# A nanobody interface on a CHAP domain-containing protein

The binder covers a helical stretch of a CHAP domain-containing protein from Actinomycetes, together with neighboring loops and a strand. This surface mixes nonpolar side chains with positively charged ones. Nothing here was made or assayed, so all structures and binding effects are computed predictions.

Target: MQVASPGDGTAQGAIEWFQARIGDTSYQGLCEKAVENAWGTTGVWPSAIAHWKGAVRAGKAHTDGSTPPKGAFVYWDISRYGHVGIADGKGGFYATSVNGAIGHANSLSYFDNYLGWSDPQVPAS

Starting nanobody (VHH): EVQLQASGGGLVQAGGSLRLSCAASRSISEFLLMGWYRQAPGKQRELVASISDEGETYYPDSVKGRFAISRDNAENTVYLQMNSLKPEDTAVYYCNTWLTLREQFWGQGTQVTVSS

Folding the sequences together gives this model.
């Protein structure tokens, strides 16, 4: 068993990836890379908006106001590339740009223009 | 702002085929994505086919190889060809579009019933 920075491909592993990096500023501007690394992958989507479109195409996007389950991707339309984070399962999330770094927020309303969430699984095209 | 009219449902024997049509009130070239969903009694609505503005298609494993989605910009219509139908395909079928990243529009349902 090797110790690695990326998660182990599970929702809990993705949460632990972010928890270990609270305060890390090296992912600023790289929100999609962070969530992919948290799930143990990289380079799948070029941006958060591209990831959201992929979820929509596959019928995995949820816009009904439901609470995202732990590990789900959560998305906002707040920059030209969008923003994405990982749901904590309790109405909050982990993401970059939470007080200028990787952080945790208690509500999806922390960022404006919430789009919705997609099923918690390893990012794929 | 977008109206979708689904048609073509009906009763068909197992192994048969049906073609559903979804006519749009606006040019379908304006849509980010069009799709077909179905909902059987007591079940959640599920996607069965989608087609993007670039022509890329998606199918879940339950229908892959049996269903085909297509679009006809001249007729302003999206089609779902359903082949090798099974009783498990019995459901109300809905067409849907995403005009933008957050604006969805749904058509009325059309009943498909597959008998043995």
């Amino acid at each position: 068993m090797q110790v690695a920075s990326p998660g182990d491909g599970t929702a809990q592993g993705a949460i632990e990836w972010f928890q270990a990096r609270i305060g890390d500023t090296s992912y600023q501007g790289l929100c999609e890379k962070a969530v992919e690394n948290a799930w143990g992958t990289t380079g799948v989507w070029p941006s958060a908006i591209a990831h959201w479109k992929g979820a929509v195409r596959a019928g995995k996007a949820h816009t009904d106001g439901s609470t995202p389950p732990k590990g789900a991707f959560v998305y906002w339309d707040i920059s030209r590339y969008g923003h994405v984070g990982i749901a904590d399962g309790k109405g909050g999330f982990y993401a970059t740009s939470v007080n200028g770094a990787i952080g945790h927020a208690n509500s999806l309303s922390y960022f404006d223009n919430y789009l919705g969430w997609s099923d918690p699984q390893v990012p794929a095209s | 702002e977008v109206q979708l009219q689904a048609s073509g449902g009906g009763l068909v024997q197992a192994g048969g085929s049906l073609r559903l049509s979804c006519a749009a009130s606006r040019s379908i070239s304006e849509f980010l994505l069009m799709g077909w969903y179905r909902q059987a009694p007591g079940k959640q609505r599920e996607l069965v086919a989608s087609i993007s503005d670039e022509g890329e298609t998606y199918y879940p494993d339950s229908v892959k190889g049996r269903f085909a989605i297509s679009r006809d910009n001249a007729e302003n219509t999206v089609y779902l060809q359903m082949n090798s139908l099974k009783p498990e395909d019995t459901a109300v079928y809905y067409c849907n579009t995403w005009l933008t990243l957050r604006e969805q529009f749904w058509g009325q349902g059309t009943q498909v019933t597959v008998s043995s």

Numbering is sequential along each chain rather than following an antibody scheme, and mutations always refer to the binder.

Initially, binder Leu33 in CDR1 lies against target Val56 and Arg57, and framework Leu47 against target Ala58 and Gly59. In CDR2, Ser50 hydrogen-bonds to the backbone of target Arg57, Glu56 forms a salt bridge with that arginine, and Tyr58 touches target Ala58. CDR3 contributes Trp98, Leu101 and Arg102.

## CDR3 at target Trp52

Y58I+L101Y ranks lower than the starting design. Binder Tyr58 originally touches target Ala58, while binder Leu101 rests against target Trp52 and Lys53 and hydrogen-bonds to Trp52 through its backbone. The variant has no reliable pose, and the loss cannot be assigned to either mutation.

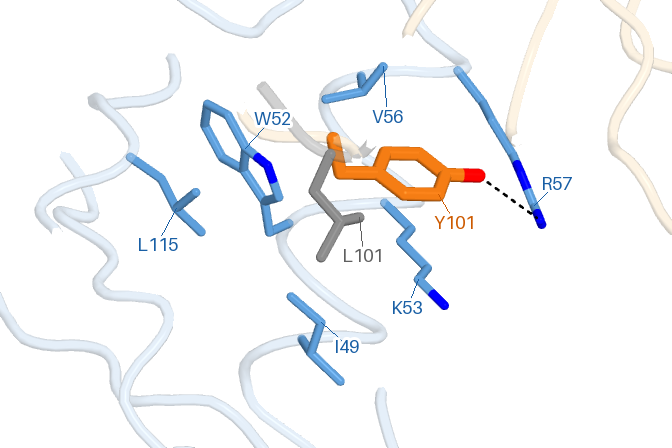
L101Y near target Trp52 and Lys53, with the old side chain in gray, the new one in orange and target residues in blue. In every panel, a dashed line is a polar contact in that particular model; the discussion ignores those that don't recur across predictions.

With L101V alone, predicted affinity decreases sharply, and the binder's placement is again uncertain. Valine is shorter than leucine and branches closer to the backbone, so it may fit poorly against target Trp52. The starting design remains the reference.

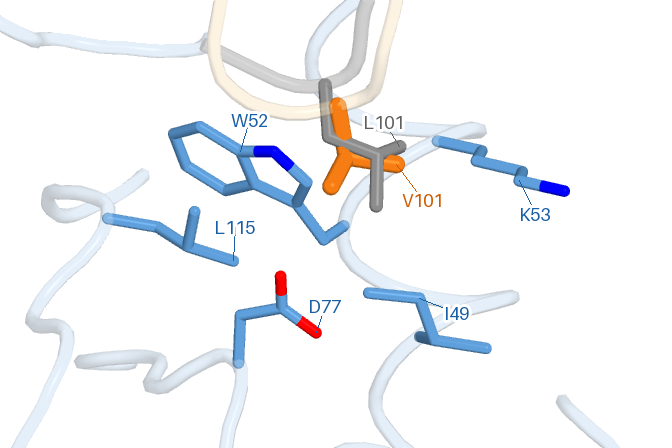
L101V with target Ile49, Trp52 and Lys53.

## CDR1 and CDR2 along the target helix

S52D+T57I ranks higher and becomes the best design so far. Neither original CDR2 residue has a steady target contact, nor does the new Ile57, but binder Asp52 forms a salt bridge with target Arg57. Binder Asp53 also pairs with target Lys53, binder Leu32 meets the same lysine, and binder Ser50 closes against the arginine. Meanwhile, binder Glu56 loses its salt bridge and binder Leu101 leaves the lysine. Better charge pairing plausibly explains the gain, although neither mutation is tested alone.

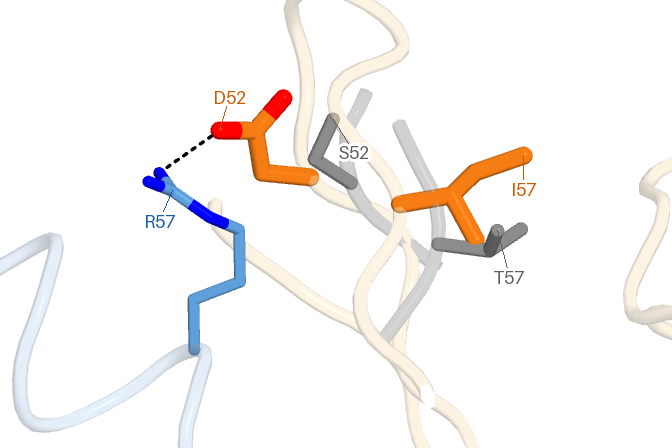
S52D+T57I with target Arg57.

D52Y+Y58I is computed to be strongly unfavorable and yields no dependable pose. It removes the carboxylate that pairs with target Arg57, along with the aromatic ring that now lies against target Arg57 and Ala58. Either loss could matter.

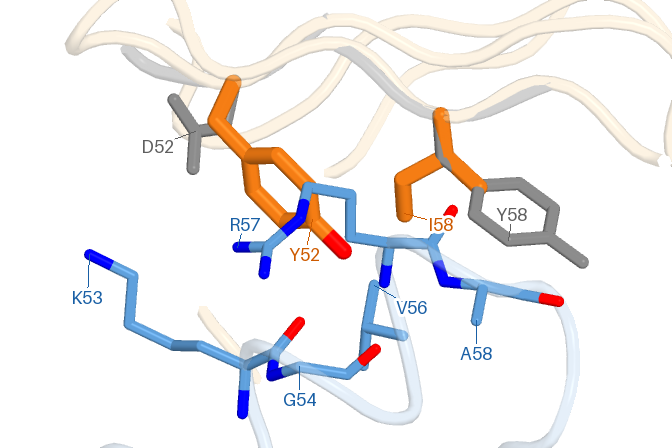
D52Y+Y58I laid onto the earlier design's pose, with target Lys53, Arg57 and Ala58.

Predicted affinity increases with E30S+E56I, and both mutations are carried forward. Position 30 in CDR1 has no steady target contact before or after, and binder Ile56 touches target Arg57 as Glu56 does. The contacts therefore do not explain the gain. One possibility is that, with the glutamate's salt bridge already gone, a nonpolar residue better suits the arginine's hydrocarbon stem.

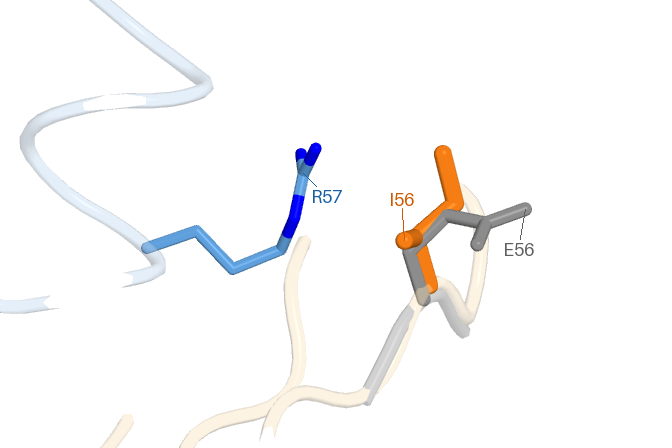
E56I with target Arg57.

L33T+D52I ranks far below the best design so far. Threonine puts a smaller, polar side chain where binder Leu33 meets target Val56 and Arg57, and isoleucine cannot keep the salt bridge made by binder Asp52. No trustworthy pose emerges, and the two effects are inseparable.

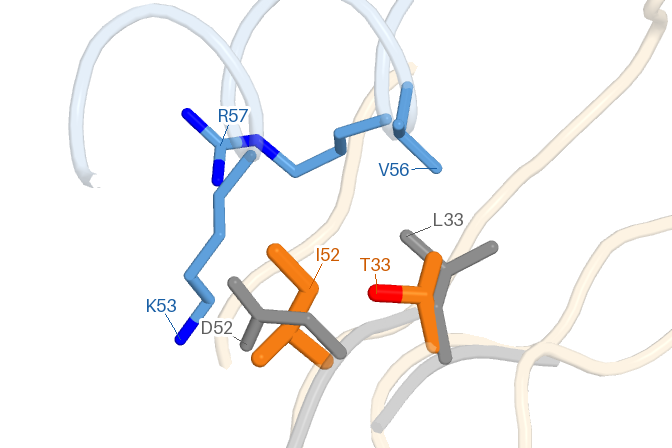
L33T+D52I laid onto the earlier design's pose, with target Lys53, Val56 and Arg57.

S50W is predicted to be highly damaging. Binder Ser50 approaches closely enough to hydrogen-bond to the backbone of target Arg57. Tryptophan lacks the hydroxyl and is probably too bulky for this space, consistent with the absence of a settled pose.

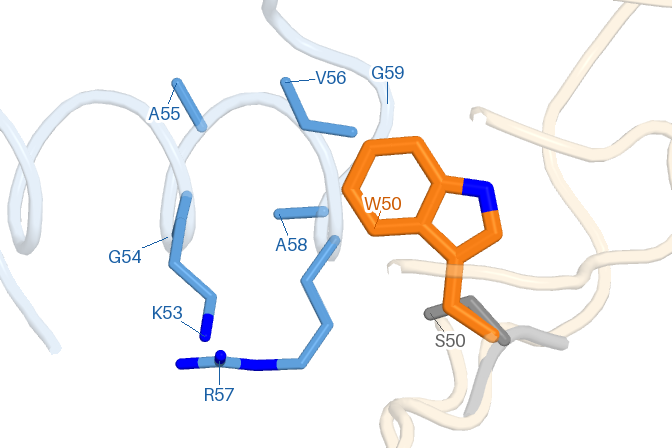
S50W laid onto the earlier design's pose, with target Val56, Arg57 and Ala58.

## Contacts around target Lys53, Arg57 and Tyr114

For L32S+R102H, predicted affinity decreases steeply. In CDR1, serine gives up the contact that Leu32 makes with target Lys53. In CDR3, Arg102 hydrogen-bonds to the backbone of target Asn113 and Tyr114 and lies against target Leu115; histidine touches Leu115 and Thr63 but makes neither bond. Binder Leu101 also trades target Ile49 for Asp77, a less natural partner for a nonpolar side chain. Both mutations may contribute.

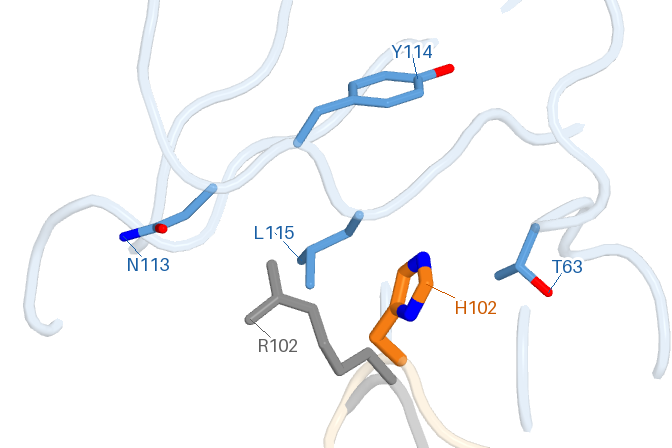
R102H with target Thr63, Asn113, Tyr114 and Leu115.

D52A+Y58A ranks much lower, with no reliable placement on the target. The alanines strip away both a salt bridge to target Arg57 and a ring covering target Arg57 and Ala58. Since neither adds bulk, lost interactions are a likelier cause than crowding.

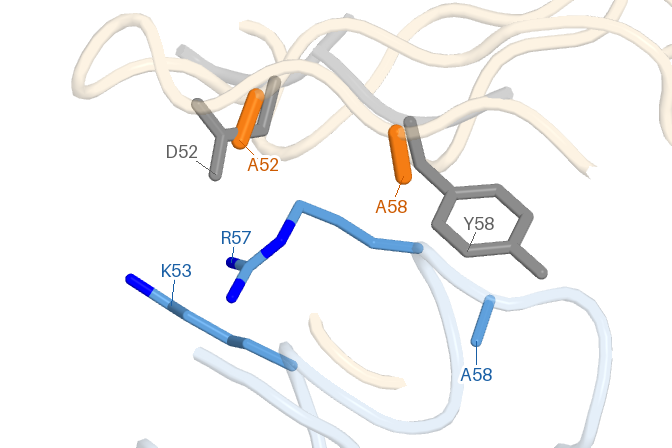
D52A+Y58A with target Lys53, Arg57 and Ala58.

The pair D53G+I56M is computed to be very unfavorable. Glycine removes the CDR2 salt bridge to target Lys53, and methionine only grazes target Arg57, which isoleucine contacts more fully. Binder Leu101 regains the lysine, but binder Arg102 loses its hydrogen bond to target Tyr114. The cost may thus be spread across the interface.

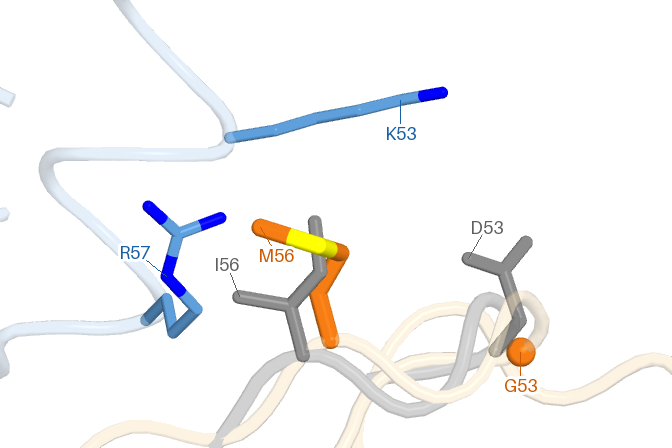
D53G+I56M with target Lys53 and Arg57.

L32K+L101D lowers predicted affinity greatly and leaves the pose unresolved. It places a positive charge where binder Leu32 touches target Lys53, and a negative one where binder Leu101 meets target Ile49 and Trp52. Repulsion at the first site and burial of a charge at the second are both plausible penalties.

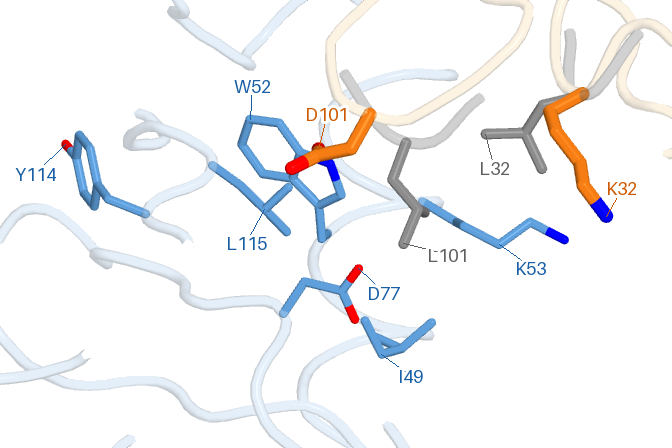
L32K+L101D laid onto the earlier design's pose, with target Ile49, Trp52 and Lys53.

Y58L+L101I also ranks far lower and has no dependable pose. Both sites stay hydrophobic, but the binder loses its flat ring against target Arg57 and Ala58 and gains a β-branched residue beside target Trp52. As with L101V, shape may matter more than hydrophobicity, though the accompanying mutation prevents a firm conclusion.

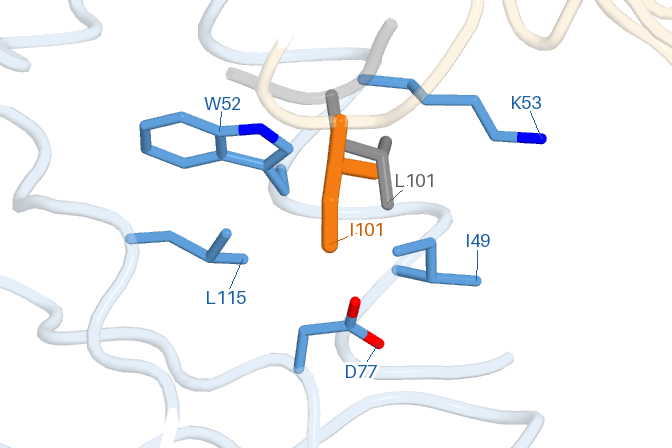
L101I with target Ile49, Trp52 and Lys53.

R102N is predicted to be severely damaging. Asparagine still touches target Leu115 but loses the hydrogen bonds to the backbone of target Asn113 and Tyr114, and binder Leu101 again picks up target Asp77. Histidine loses the same bonds, which suggests that this position needs the reach and hydrogen-bond donors of arginine.

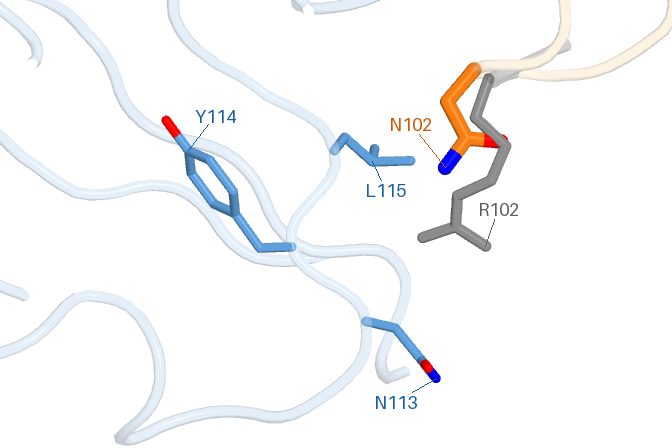
R102N with target Asn113, Tyr114 and Leu115.

## CDR1 and CDR3 around target Val56

L32R+L33Y is computed to be markedly unfavorable. Arginine brings a like charge to the contact with target Lys53, while tyrosine enlarges the residue facing target Val56 and Arg57. Repulsion, crowding or both could be responsible, but there is no credible pose to distinguish them.

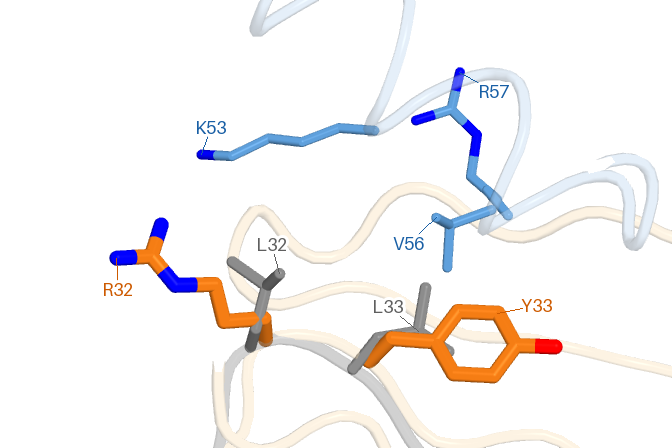
L32R+L33Y with target Lys53, Val56 and Arg57.

L33V is predicted to be advantageous and joins the best design so far. Valine keeps the leucine's contact with target Val56 but no longer reaches target Arg57. Binder Asp52 now presses against that arginine, and binder Glu54 gains a salt bridge with target Lys53. A smaller side chain that remains nonpolar may let the acidic CDR2 loop settle closer to the helix.

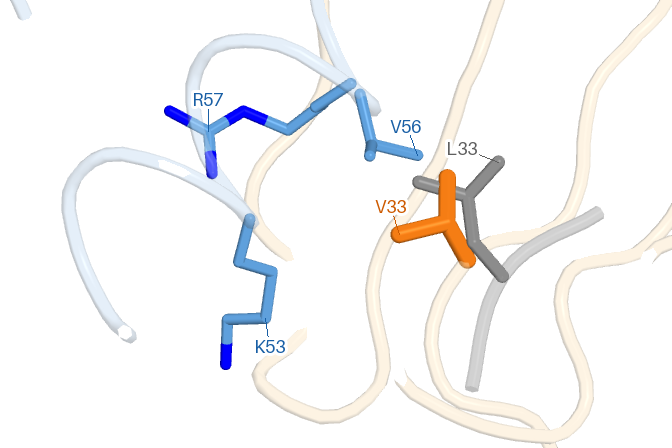
L33V with target Lys53, Val56 and Arg57.

With W98M, predicted affinity decreases. Binder Trp98 in CDR3 spans target Trp52, Val56 and Thr63, whereas methionine retains only Val56. A new contact between binder Arg102 and target Asn113 apparently does not compensate for losing the broad ring.

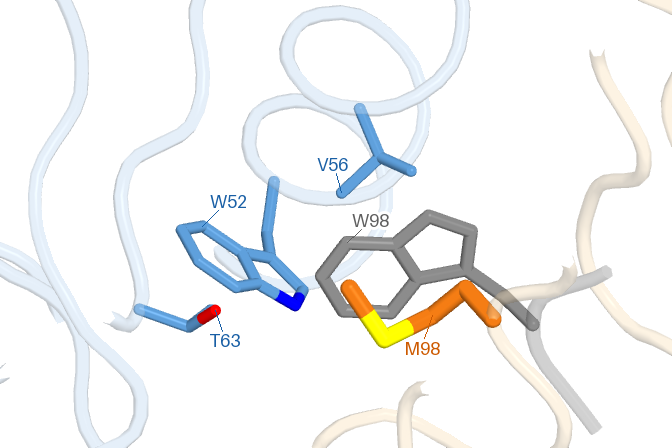
W98M with target Trp52, Val56 and Thr63.

W98I ranks far lower than the best design so far, and its pose is uncertain. Isoleucine is shorter and less flexible than methionine, and is probably even less able to cover the patch formed by target Trp52, Val56 and Thr63.

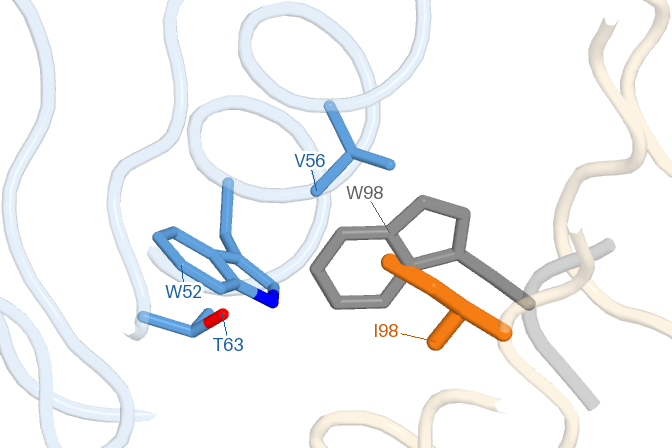
W98I with target Trp52, Val56 and Thr63.

## The resulting interface

The overall best design carries E30S+L33V+S52D+E56I+T57I. It ranks far higher than the start, and its interface is predicted with confidence.

Final nanobody: EVQLQASGGGLVQAGGSLRLSCAASRSISSFLVMGWYRQAPGKQRELVASIDDEGIIYYPDSVKGRFAISRDNAENTVYLQMNSLKPEDTAVYYCNTWLTLREQFWGQGTQVTVSS

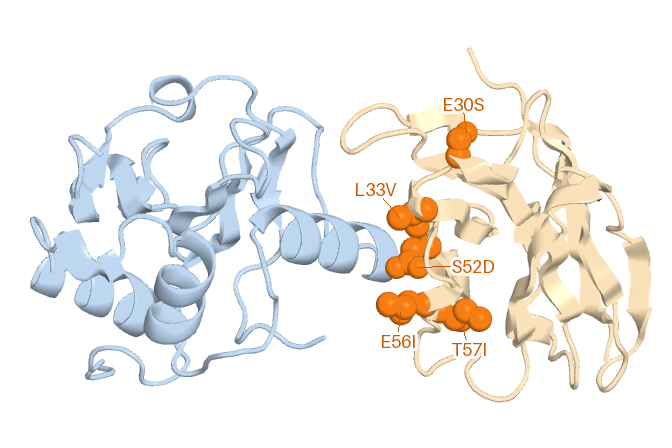
The whole final complex, with the target in pale blue, the binder in pale orange and side chains that differ from the start as orange spheres.

The predictions favor acidic CDR2 residues facing the target's basic side chains: binder Asp52 at target Arg57, and binder Asp53 and Glu54 at target Lys53. Around these salt bridges, binder Leu32 contacts the lysine, and binder Ile56 and Tyr58 flank the arginine. Binder Leu47 and Tyr58 cover target Ala58. Support for positions 32, 52, 53, 56 and 58 comes only from paired mutations.

Single mutations give clearer guidance. The predictions favor a small hydrogen-bonding residue at binder position 50, against the backbone of target Arg57, and a compact nonpolar one at 33, against target Val56. In CDR3, they favor a broad aromatic ring at 98, across target Trp52, Val56 and Thr63; leucine at 101, among target Ile49, Trp52 and Leu115; and arginine at 102, reaching the backbone of target Asn113 and Tyr114.

They argue against bulk at binder position 50, smaller side chains at 98 or 102, and β-branching at 101. More tentatively, they disfavor removing the CDR2 aspartates or Tyr58, and placing positive charge beside target Lys53.